Target: PIN domain-containing protein from Propionibacteriaceae, MFPDTTVLINFALVDEMPLLGQLVANNGSWCGTVASECDDQASKQGLPHMRDAHDIFGEPLRLETPAEFVNFRLNQDFFRQASTNPDATHAGESETLAILTSRSIKSVVVSDDEGVPLRLANLDVSPTIQATTSWHFFRVAYWKGHITETRLWEIRRILLGKKRGCPDEVRDRARFAEWIKPPS

Starting binder: MSSPEEQQRWALRALRRLVARKGRRDPVIARRGREILRAVERGLSLREAIAQFIAVLAERRRARRQ

A model of the two together, with the target as the first chain:
Amino acid sequence: MFPDTTVLINFALVDEMPLLGQLVANNGSWCGTVASECDDQASKQGLPHMRDAHDIFGEPLRLETPAEFVNFRLNQDFFRQASTNPDATHAGESETLAILTSRSIKSVVVSDDEGVPLRLANLDVSPTIQATTSWHFFRVAYWKGHITETRLWEIRRILLGKKRGCPDEVRDRARFAEWIKPPS
Amino acid sequence: MSSPEEQQRWALRALRRLVARKGRRDPVIARRGREILRAVERGLSLREAIAQFIAVLAERRRARRQ
Repeated sequence: MFPDTTVLINFALVDEMPLLGQLVANNGSWCGTVASECDDQASKQGLPHMRDAHDIFGEPLRLETPAEFVNFRLNQDFFRQASTNPDATHAGESETLAILTSRSIKSVVVSDDEGVPLRLANLDVSPTIQATTSWHFFRVAYWKGHITETRLWEIRRILLGKKRGCPDEVRDRARFAEWIKPPS
Repeated sequence: MSSPEEQQRWALRALRRLVARKGRRDPVIARRGREILRAVERGLSLREAIAQFIAVLAERRRARRQ
């Protein structure tokens, strides 16, 4: 299970870094660029608890082979074209996908960046590499009984108040009530 | 907890949003994007649809350079 920085920010904003650790449950790993971005954003956003990610995800993986560096650059090119921010480097998600695809790692990427599911579909790597979001992780936490419906609604309010991207389903109470129903 | 079907739905929704966003100020992108999305409805794979749209974006970027 591989995070990007968007997910770490969301969990830190709602003071749920320990919950992230529970959901990951020693099945976590991450990449060097994401770890560096995490430390940078902990300082810039005033979110020191983001650094708990080092305990959750451990020693980061890094690009090693020429093929991995080529795939990294191809990923950067894709994300720059698919992004509204042409000046962003996209290095975290680019390194993560380069490592996962080059090493054939069966994994789930946790990201709130819609470029990630686009790239995974473009690479046609499902089901080996799949994607999900911090919002799905919060919903799973509710399904597992780690948080209440009231807490999940509060998490939603905090993240929307901070202008974080969200699924349409959490924008109003009726859609939210349907969205949190456990799968049958 | 993502199934392959859920992954496909998410990627298609992301593609629709990308087409809408990039087409807002470029009618060639808007037209080409709509054609690609219709092709998906008729059976074009999502992998190929994304590749075609990225190629459209690259062509338009080159065309706009002086």

Every structure and every verdict on binding here is computed, not measured at a bench.

## Trial 1: Q7R + R21M + L57Q

What happens when two mutations in helix 1 of the binder, Q7R and R21M, are joined by L57Q in helix 3?

Result: The variant is expected to be a much weaker binder, so the starting design remains the incumbent. Q7 hydrogen-bonds to the backbone of target A131 and packs on Q130 and A131; R7 keeps only Q130. R21 hydrogen-bonds to the backbone of target A82, which M21 cannot do with its nonpolar side chain, though it still touches T84. L57 packs on target Q81, and Q57 swaps that for a hydrogen bond to the Q81 backbone. Binder residues L18, L46 and I50 also lose contacts with L118 or A121. The three mutations can't be separated, but lost polar and greasy contacts probably both contribute.

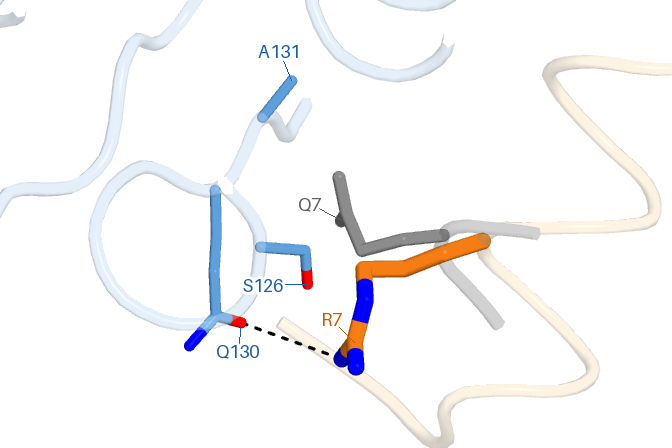
Q7R in close-up, with the old side chain in gray, the new one in orange and target residues S126, Q130 and A131 in blue. Each close-up shows one of several predicted models, with close polar atoms joined by dashes; the text follows the consensus of the predictions, so the two can differ.

## Trial 2: L18F

Can the leucine at position 18, in helix 1, become a larger, aromatic phenylalanine?

Result: The variant is expected to bind about as well as the incumbent, which stays in place. L18 packs on target A82 and L118. F18 keeps both and adds Q81, while Q7 loses A131 and L46 loses A121. Both side chains are nonpolar, which likely explains why this greasy spot accepts either.

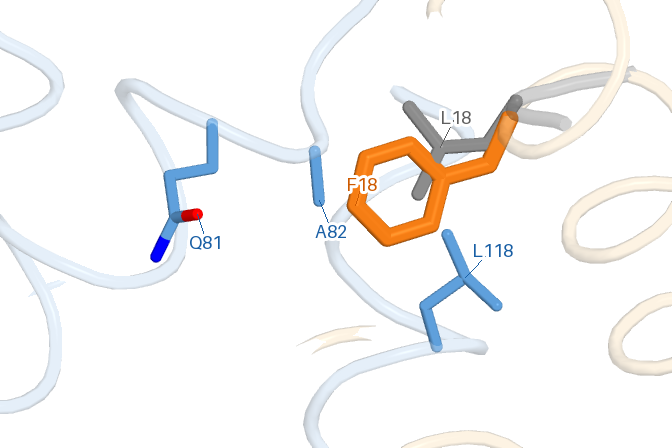
L18F beside target residues Q81, A82 and L118.

## Trial 3: A11M + R17M + L46Q

How does the binder respond to A11M and R17M in helix 1 combined with L46Q in helix 3?

Result: This is predicted to be a much weaker binder, and the incumbent holds. In the incumbent, A11 lies lightly against target P117, L118 and A121, R17 forms salt bridges with E114 and D168, and L46 packs on A121. The variant has no reliable predicted placement, so its new contacts can't be read. Methionine carries no charge to pair with the acids, and glutamine is more polar than leucine; either change could hurt, but the trial doesn't say which matters.

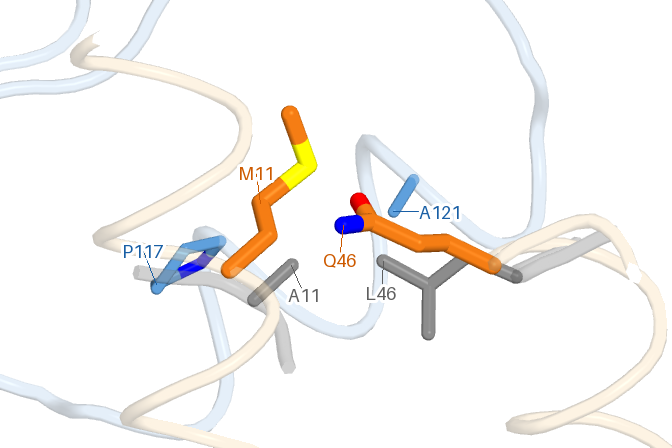
A11M and L46Q, with target residues P117 and A121.

## Trial 4: R47S

What if the long, charged arginine at position 47, in helix 3, becomes a small serine?

Result: The variant is expected to be a stronger binder, so it becomes the new incumbent and S47 is carried forward. R47 packs on target N122 and D124. S47 gives up D124 but gains two hydrogen bonds with N122: one made by its own backbone, the other by its side chain to the N122 backbone. R17 loses its salt bridge with D168 yet keeps the one with E114. A small polar residue seems to suit N122 better than a long one.

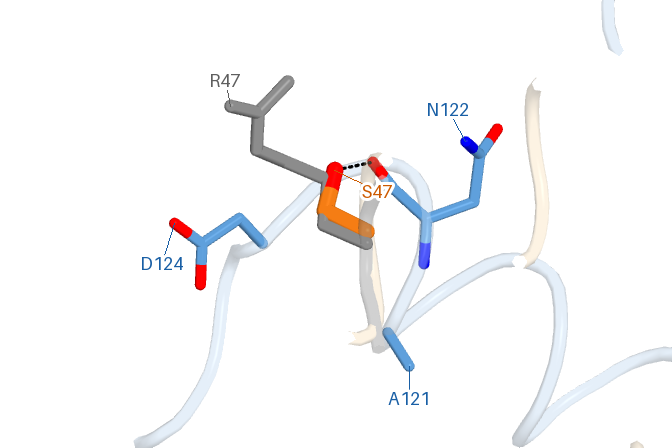
R47S near target residues A121, N122 and D124.

## Trial 5: S2R + L46I + A51V

Can the binder take S2R in its opening loop together with L46I and A51V in helix 3?

Result: It is expected to be a much weaker binder, and the incumbent stays. There, the S2 backbone hydrogen-bonds to target Q130, L46 packs on A121, and A51 lightly touches N122. The model can't settle where this variant sits, so the contacts don't explain the drop. All three mutations alter size or shape, and S2R adds charge, but none can be blamed alone.

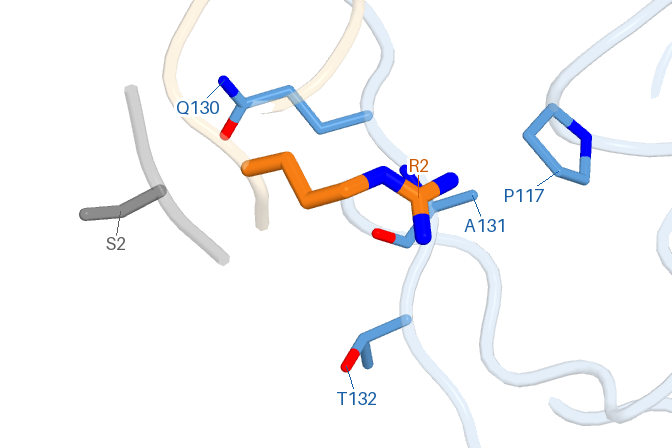
S2R, with the variant laid onto the earlier design's pose, near target residues P117, Q130, A131 and T132.

## Trial 6: R60Q

Does it matter if R60, in helix 3, loses its charge and becomes glutamine?

Result: Hardly at all: the variant is expected to be on a par with the incumbent, which is kept. Neither R60 nor Q60 holds a steady contact with the target. Elsewhere, R17 gains some packing on E114. With nothing to grip at position 60, a neutral outcome is unsurprising.

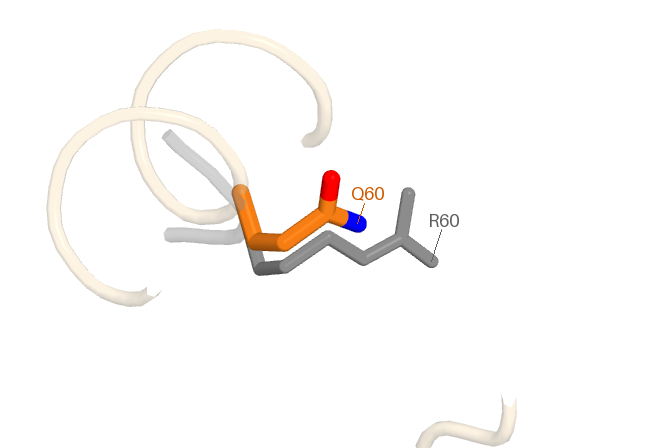
R60Q, with no target residue close enough to be drawn.

## Trial 7: M1D + Q7Y + K22R

What do M1D at the start of the chain and Q7Y and K22R in helix 1 do together?

Result: The variant is expected to be a weaker binder, and the incumbent remains. M1 makes a backbone hydrogen bond to target H136, while D1 only grazes it. Y7 leaves Q130 and A131 for P117, L120, A121 and S126, with hydrogen bonds to the backbones of P117 and A121. R22 hydrogen-bonds to the Q81 backbone, where K22 had only a light touch. S2 loses its hydrogen bond to Q130. The new contacts evidently don't make up for the old, perhaps because the bulkier tyrosine gives up the Q130 and A131 strand.

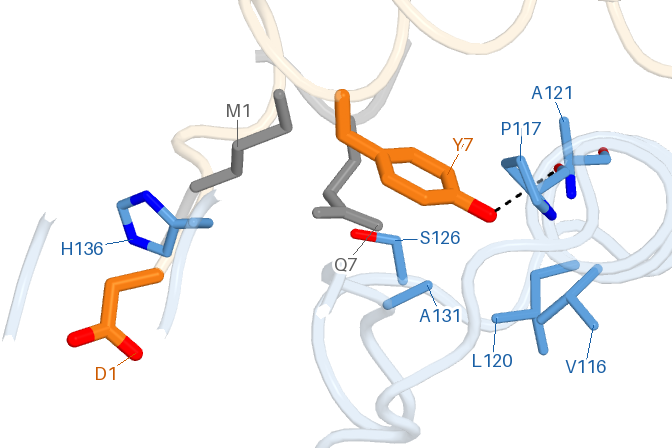
Q7Y and M1D, with target residues V116, P117, L120, A121, S126, A131 and H136.

## Trial 8: S47Y

Would a large aromatic residue do at position 47, where the incumbent has serine?

Result: No, this is expected to be a much weaker binder, and S47 stays. Y47 packs on target N122 and D124, much as the original arginine did, but both of serine's hydrogen bonds with N122 disappear. S2 also lets go of Q130 and L46 of A121, while R13 gains a salt bridge with E169 and R17 packs on E114. Tyrosine's bulk is the likely problem.

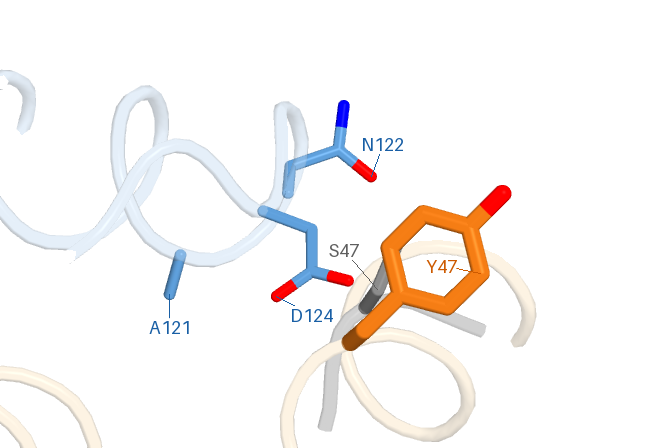
S47Y near target residues A121, N122 and D124.

## Trial 9: Q7Y + K22R + A58L

How do Q7Y and K22R fare without M1D, and with A58L added in helix 3?

Result: The variant is expected to be a weaker binder, so the incumbent is unchanged. Y7 again trades target Q130 and A131 for P117 and S126, with hydrogen bonds to the backbones of P117 and A121. R22 again reaches the Q81 backbone. L58 packs on Q81, which A58 barely meets, but I54 loses its own contact there, and S2 loses Q130. M1D is therefore not needed for a drop, though Q7Y and K22R remain untested apart.

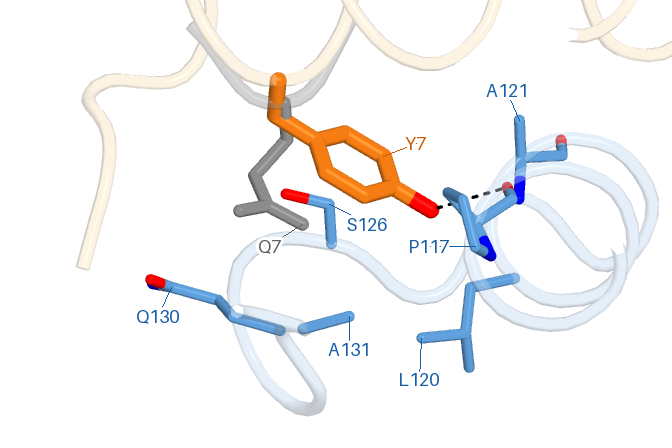
Q7Y, with target residues P117, L120, A121, S126, Q130 and A131.

## Trial 10: I54M

Can isoleucine at position 54, in helix 3, give way to the more flexible methionine?

Result: The variant is expected to perform about the same, and the incumbent is kept. I54 and M54 both pack on target F78 and Q81, and R17 picks up packing on E114. Both side chains are nonpolar, so the surface is probably served equally well.

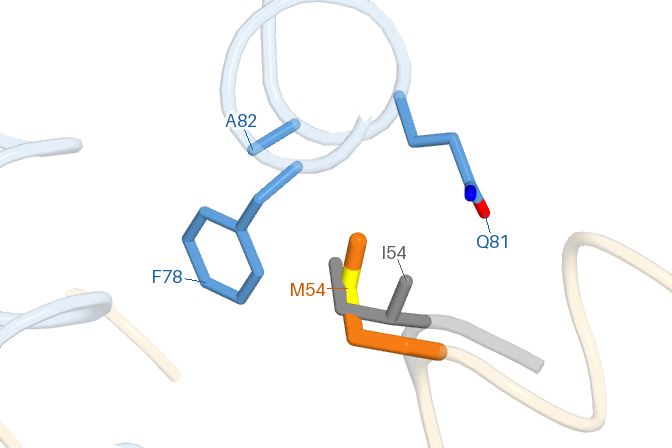
I54M beside target residues F78, Q81 and A82.

## Trial 11: R17L + L46Y + R61L

What follows from R17L in helix 1 plus L46Y and R61L in helix 3?

Result: A much weaker binder is expected, and the incumbent stays. R17's salt bridge with target E114 shrinks to a light touch from L17. R21 forms a salt bridge with E114 instead, but drops its hydrogen bond to the A82 backbone. Y46 only brushes A121, and L61 loses R61's light contact with R80 and Q81. Leucine cannot answer E114's negative charge, a likely part of the loss.

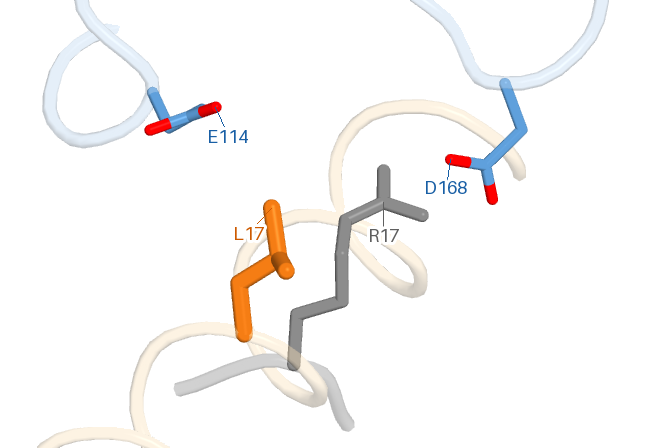
R17L near target residues E114 and D168.

## Trial 12: A14S + L57Y + A58S

Does adding hydroxyl groups help, with A14S in helix 1 and L57Y and A58S in helix 3?

Result: The variant is expected to be a weaker binder, and the incumbent stands. S14 keeps target L118 but loses E114. Y57 still packs on Q81, as L57 does, and S58 gains a hydrogen bond to Q81. L46 loses A121. The extra polar contact at Q81 doesn't seem to offset the rest, though which mutation costs most is unknown.

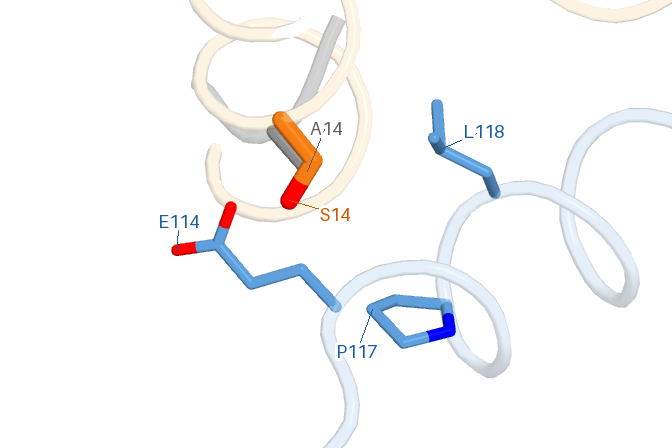
A14S, with target residues E114, P117 and L118.

## Trial 13: L18Y

Phenylalanine was neutral at position 18, so what about tyrosine, which adds a hydroxyl?

Result: The variant is expected to be a much weaker binder, leaving L18 in place. Y18 still packs on target A82 and L118, so its direct contacts hardly change. Around it, S2 loses Q130, L46 loses A121, and S47 loses its backbone hydrogen bond to N122. Since F18 was tolerated, the polar hydroxyl is the likely culprit in this greasy spot.

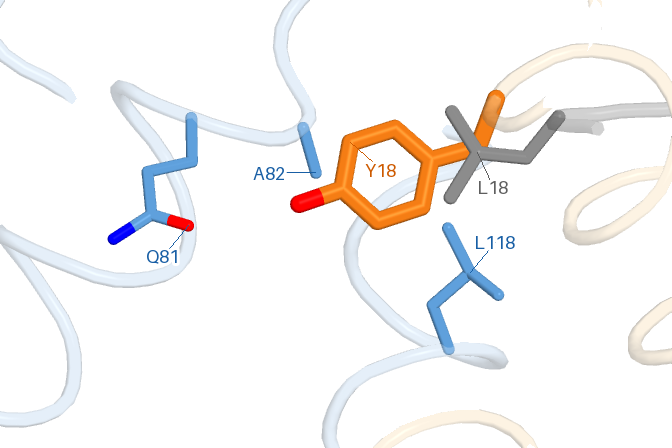
L18Y beside target residues Q81, A82 and L118.

## Trial 14: M1L

Does the first residue, in the loop before helix 1, have to be methionine?

Result: Apparently not: the variant is expected to match the incumbent, which is retained. M1 makes a backbone hydrogen bond to target H136; L1 packs on T132 and H136 instead. One kind of contact appears to stand in for the other.

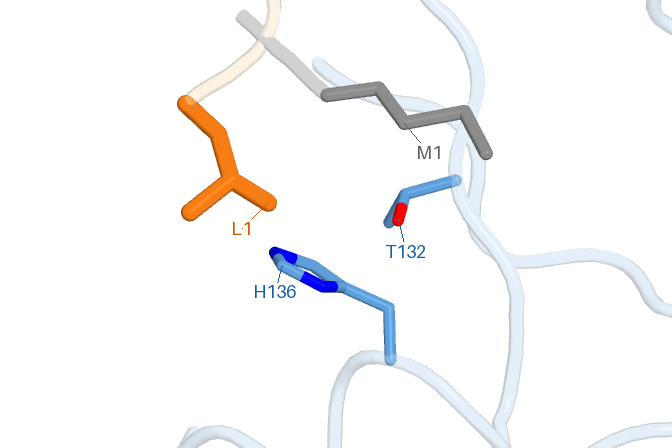
M1L near target residues T132 and H136, with the old binder laid onto the new pose.

## Trial 15: A14L + A51G + R60Q

What if A14L in helix 1 is combined with A51G and R60Q in helix 3?

Result: The variant is expected to be a stronger binder and becomes the incumbent, carrying all three mutations forward. A14 packs on target E114 and L118, and the larger L14 adds P117. G51 touches N122 as lightly as A51 did, and Q60 still meets nothing. M1 now packs on H136, while L46 loses A121. R60Q was neutral alone, so the gain more likely involves A14L's added greasy surface, A51G or both.

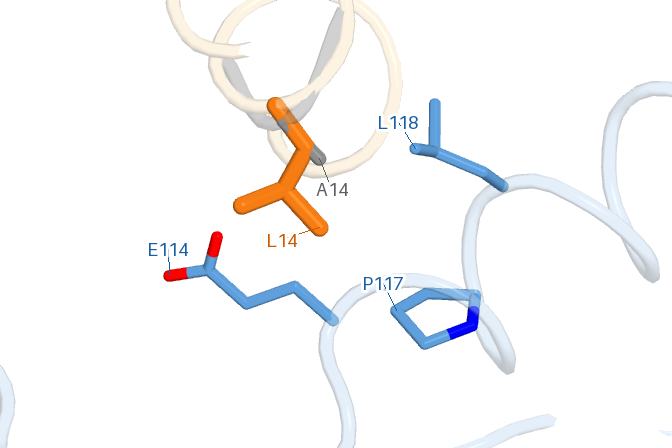
A14L against target residues E114, P117 and L118.

## Trial 16: P4M + Q7K + R17E

How does helix 1 cope with P4M, Q7K and R17E at once?

Result: The variant is expected to be a much weaker binder, so the incumbent stands. The binder shifts to a different pose. P4 packs on target P127, while M4 lands on G165. K7 has no steady contact, losing Q130 and A131. E17 lightly touches Q81 in place of R17's salt bridge with E114. Putting a negative charge where a positive one met an acid is a plausible cause, though the mutations came together.

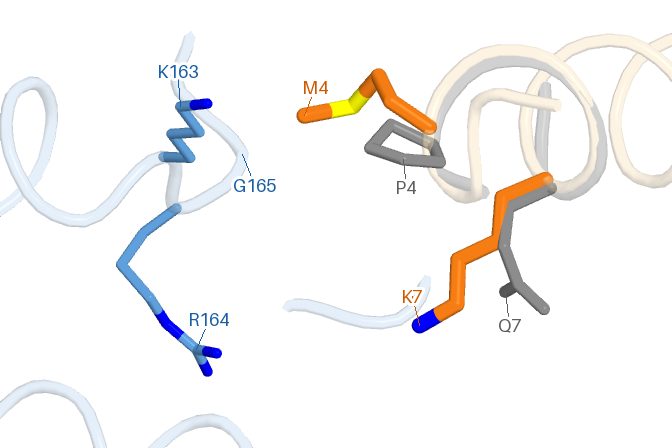
P4M and Q7K, with the old binder laid onto the new pose and target residues K163, R164 and G165 drawn.

## The final design

The best design is the incumbent from trial 15, with R47S, A14L, A51G and R60Q. It is expected to be a stronger binder than the starting design.

Final binder: MSSPEEQQRWALRLLRRLVARKGRRDPVIARRGREILRAVERGLSLSEAIGQFIAVLAEQRRARRQ

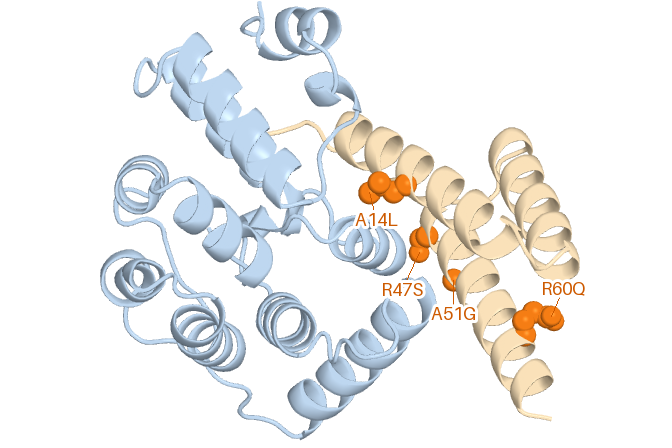
The whole final complex, with the target in pale blue, the binder in pale orange and the side chains that differ from the start as orange spheres.

## What this target wants from a binder

The predictions favor a greasy face on helix 1. Position 18 wants a nonpolar side chain against target A82 and L118: leucine and phenylalanine do equally well, tyrosine does not. Leucine at 14 looks good beside P117 and L118, though it was tested only in company.

Position 17 favors arginine, facing E114; every variant that replaced it fell sharply, always alongside other mutations. Glutamine at 7 looks worth keeping for Q130 and A131, since arginine, tyrosine and lysine all came with losses, again never alone.

On helix 3, position 47 has the clearest lesson: small, polar serine beats both arginine and tyrosine beside N122. Position 54 needs a nonpolar side chain for F78 and Q81, and isoleucine or methionine will do. Leucine at 46 is best left alone, with less certainty, because its replacements failed only in groups and its contact with A121 is absent from the final design. Position 60 is free to vary.

Above all, the predictions advise against bulk beside N122, a hydroxyl at position 18, and giving up the positive charge that faces E114.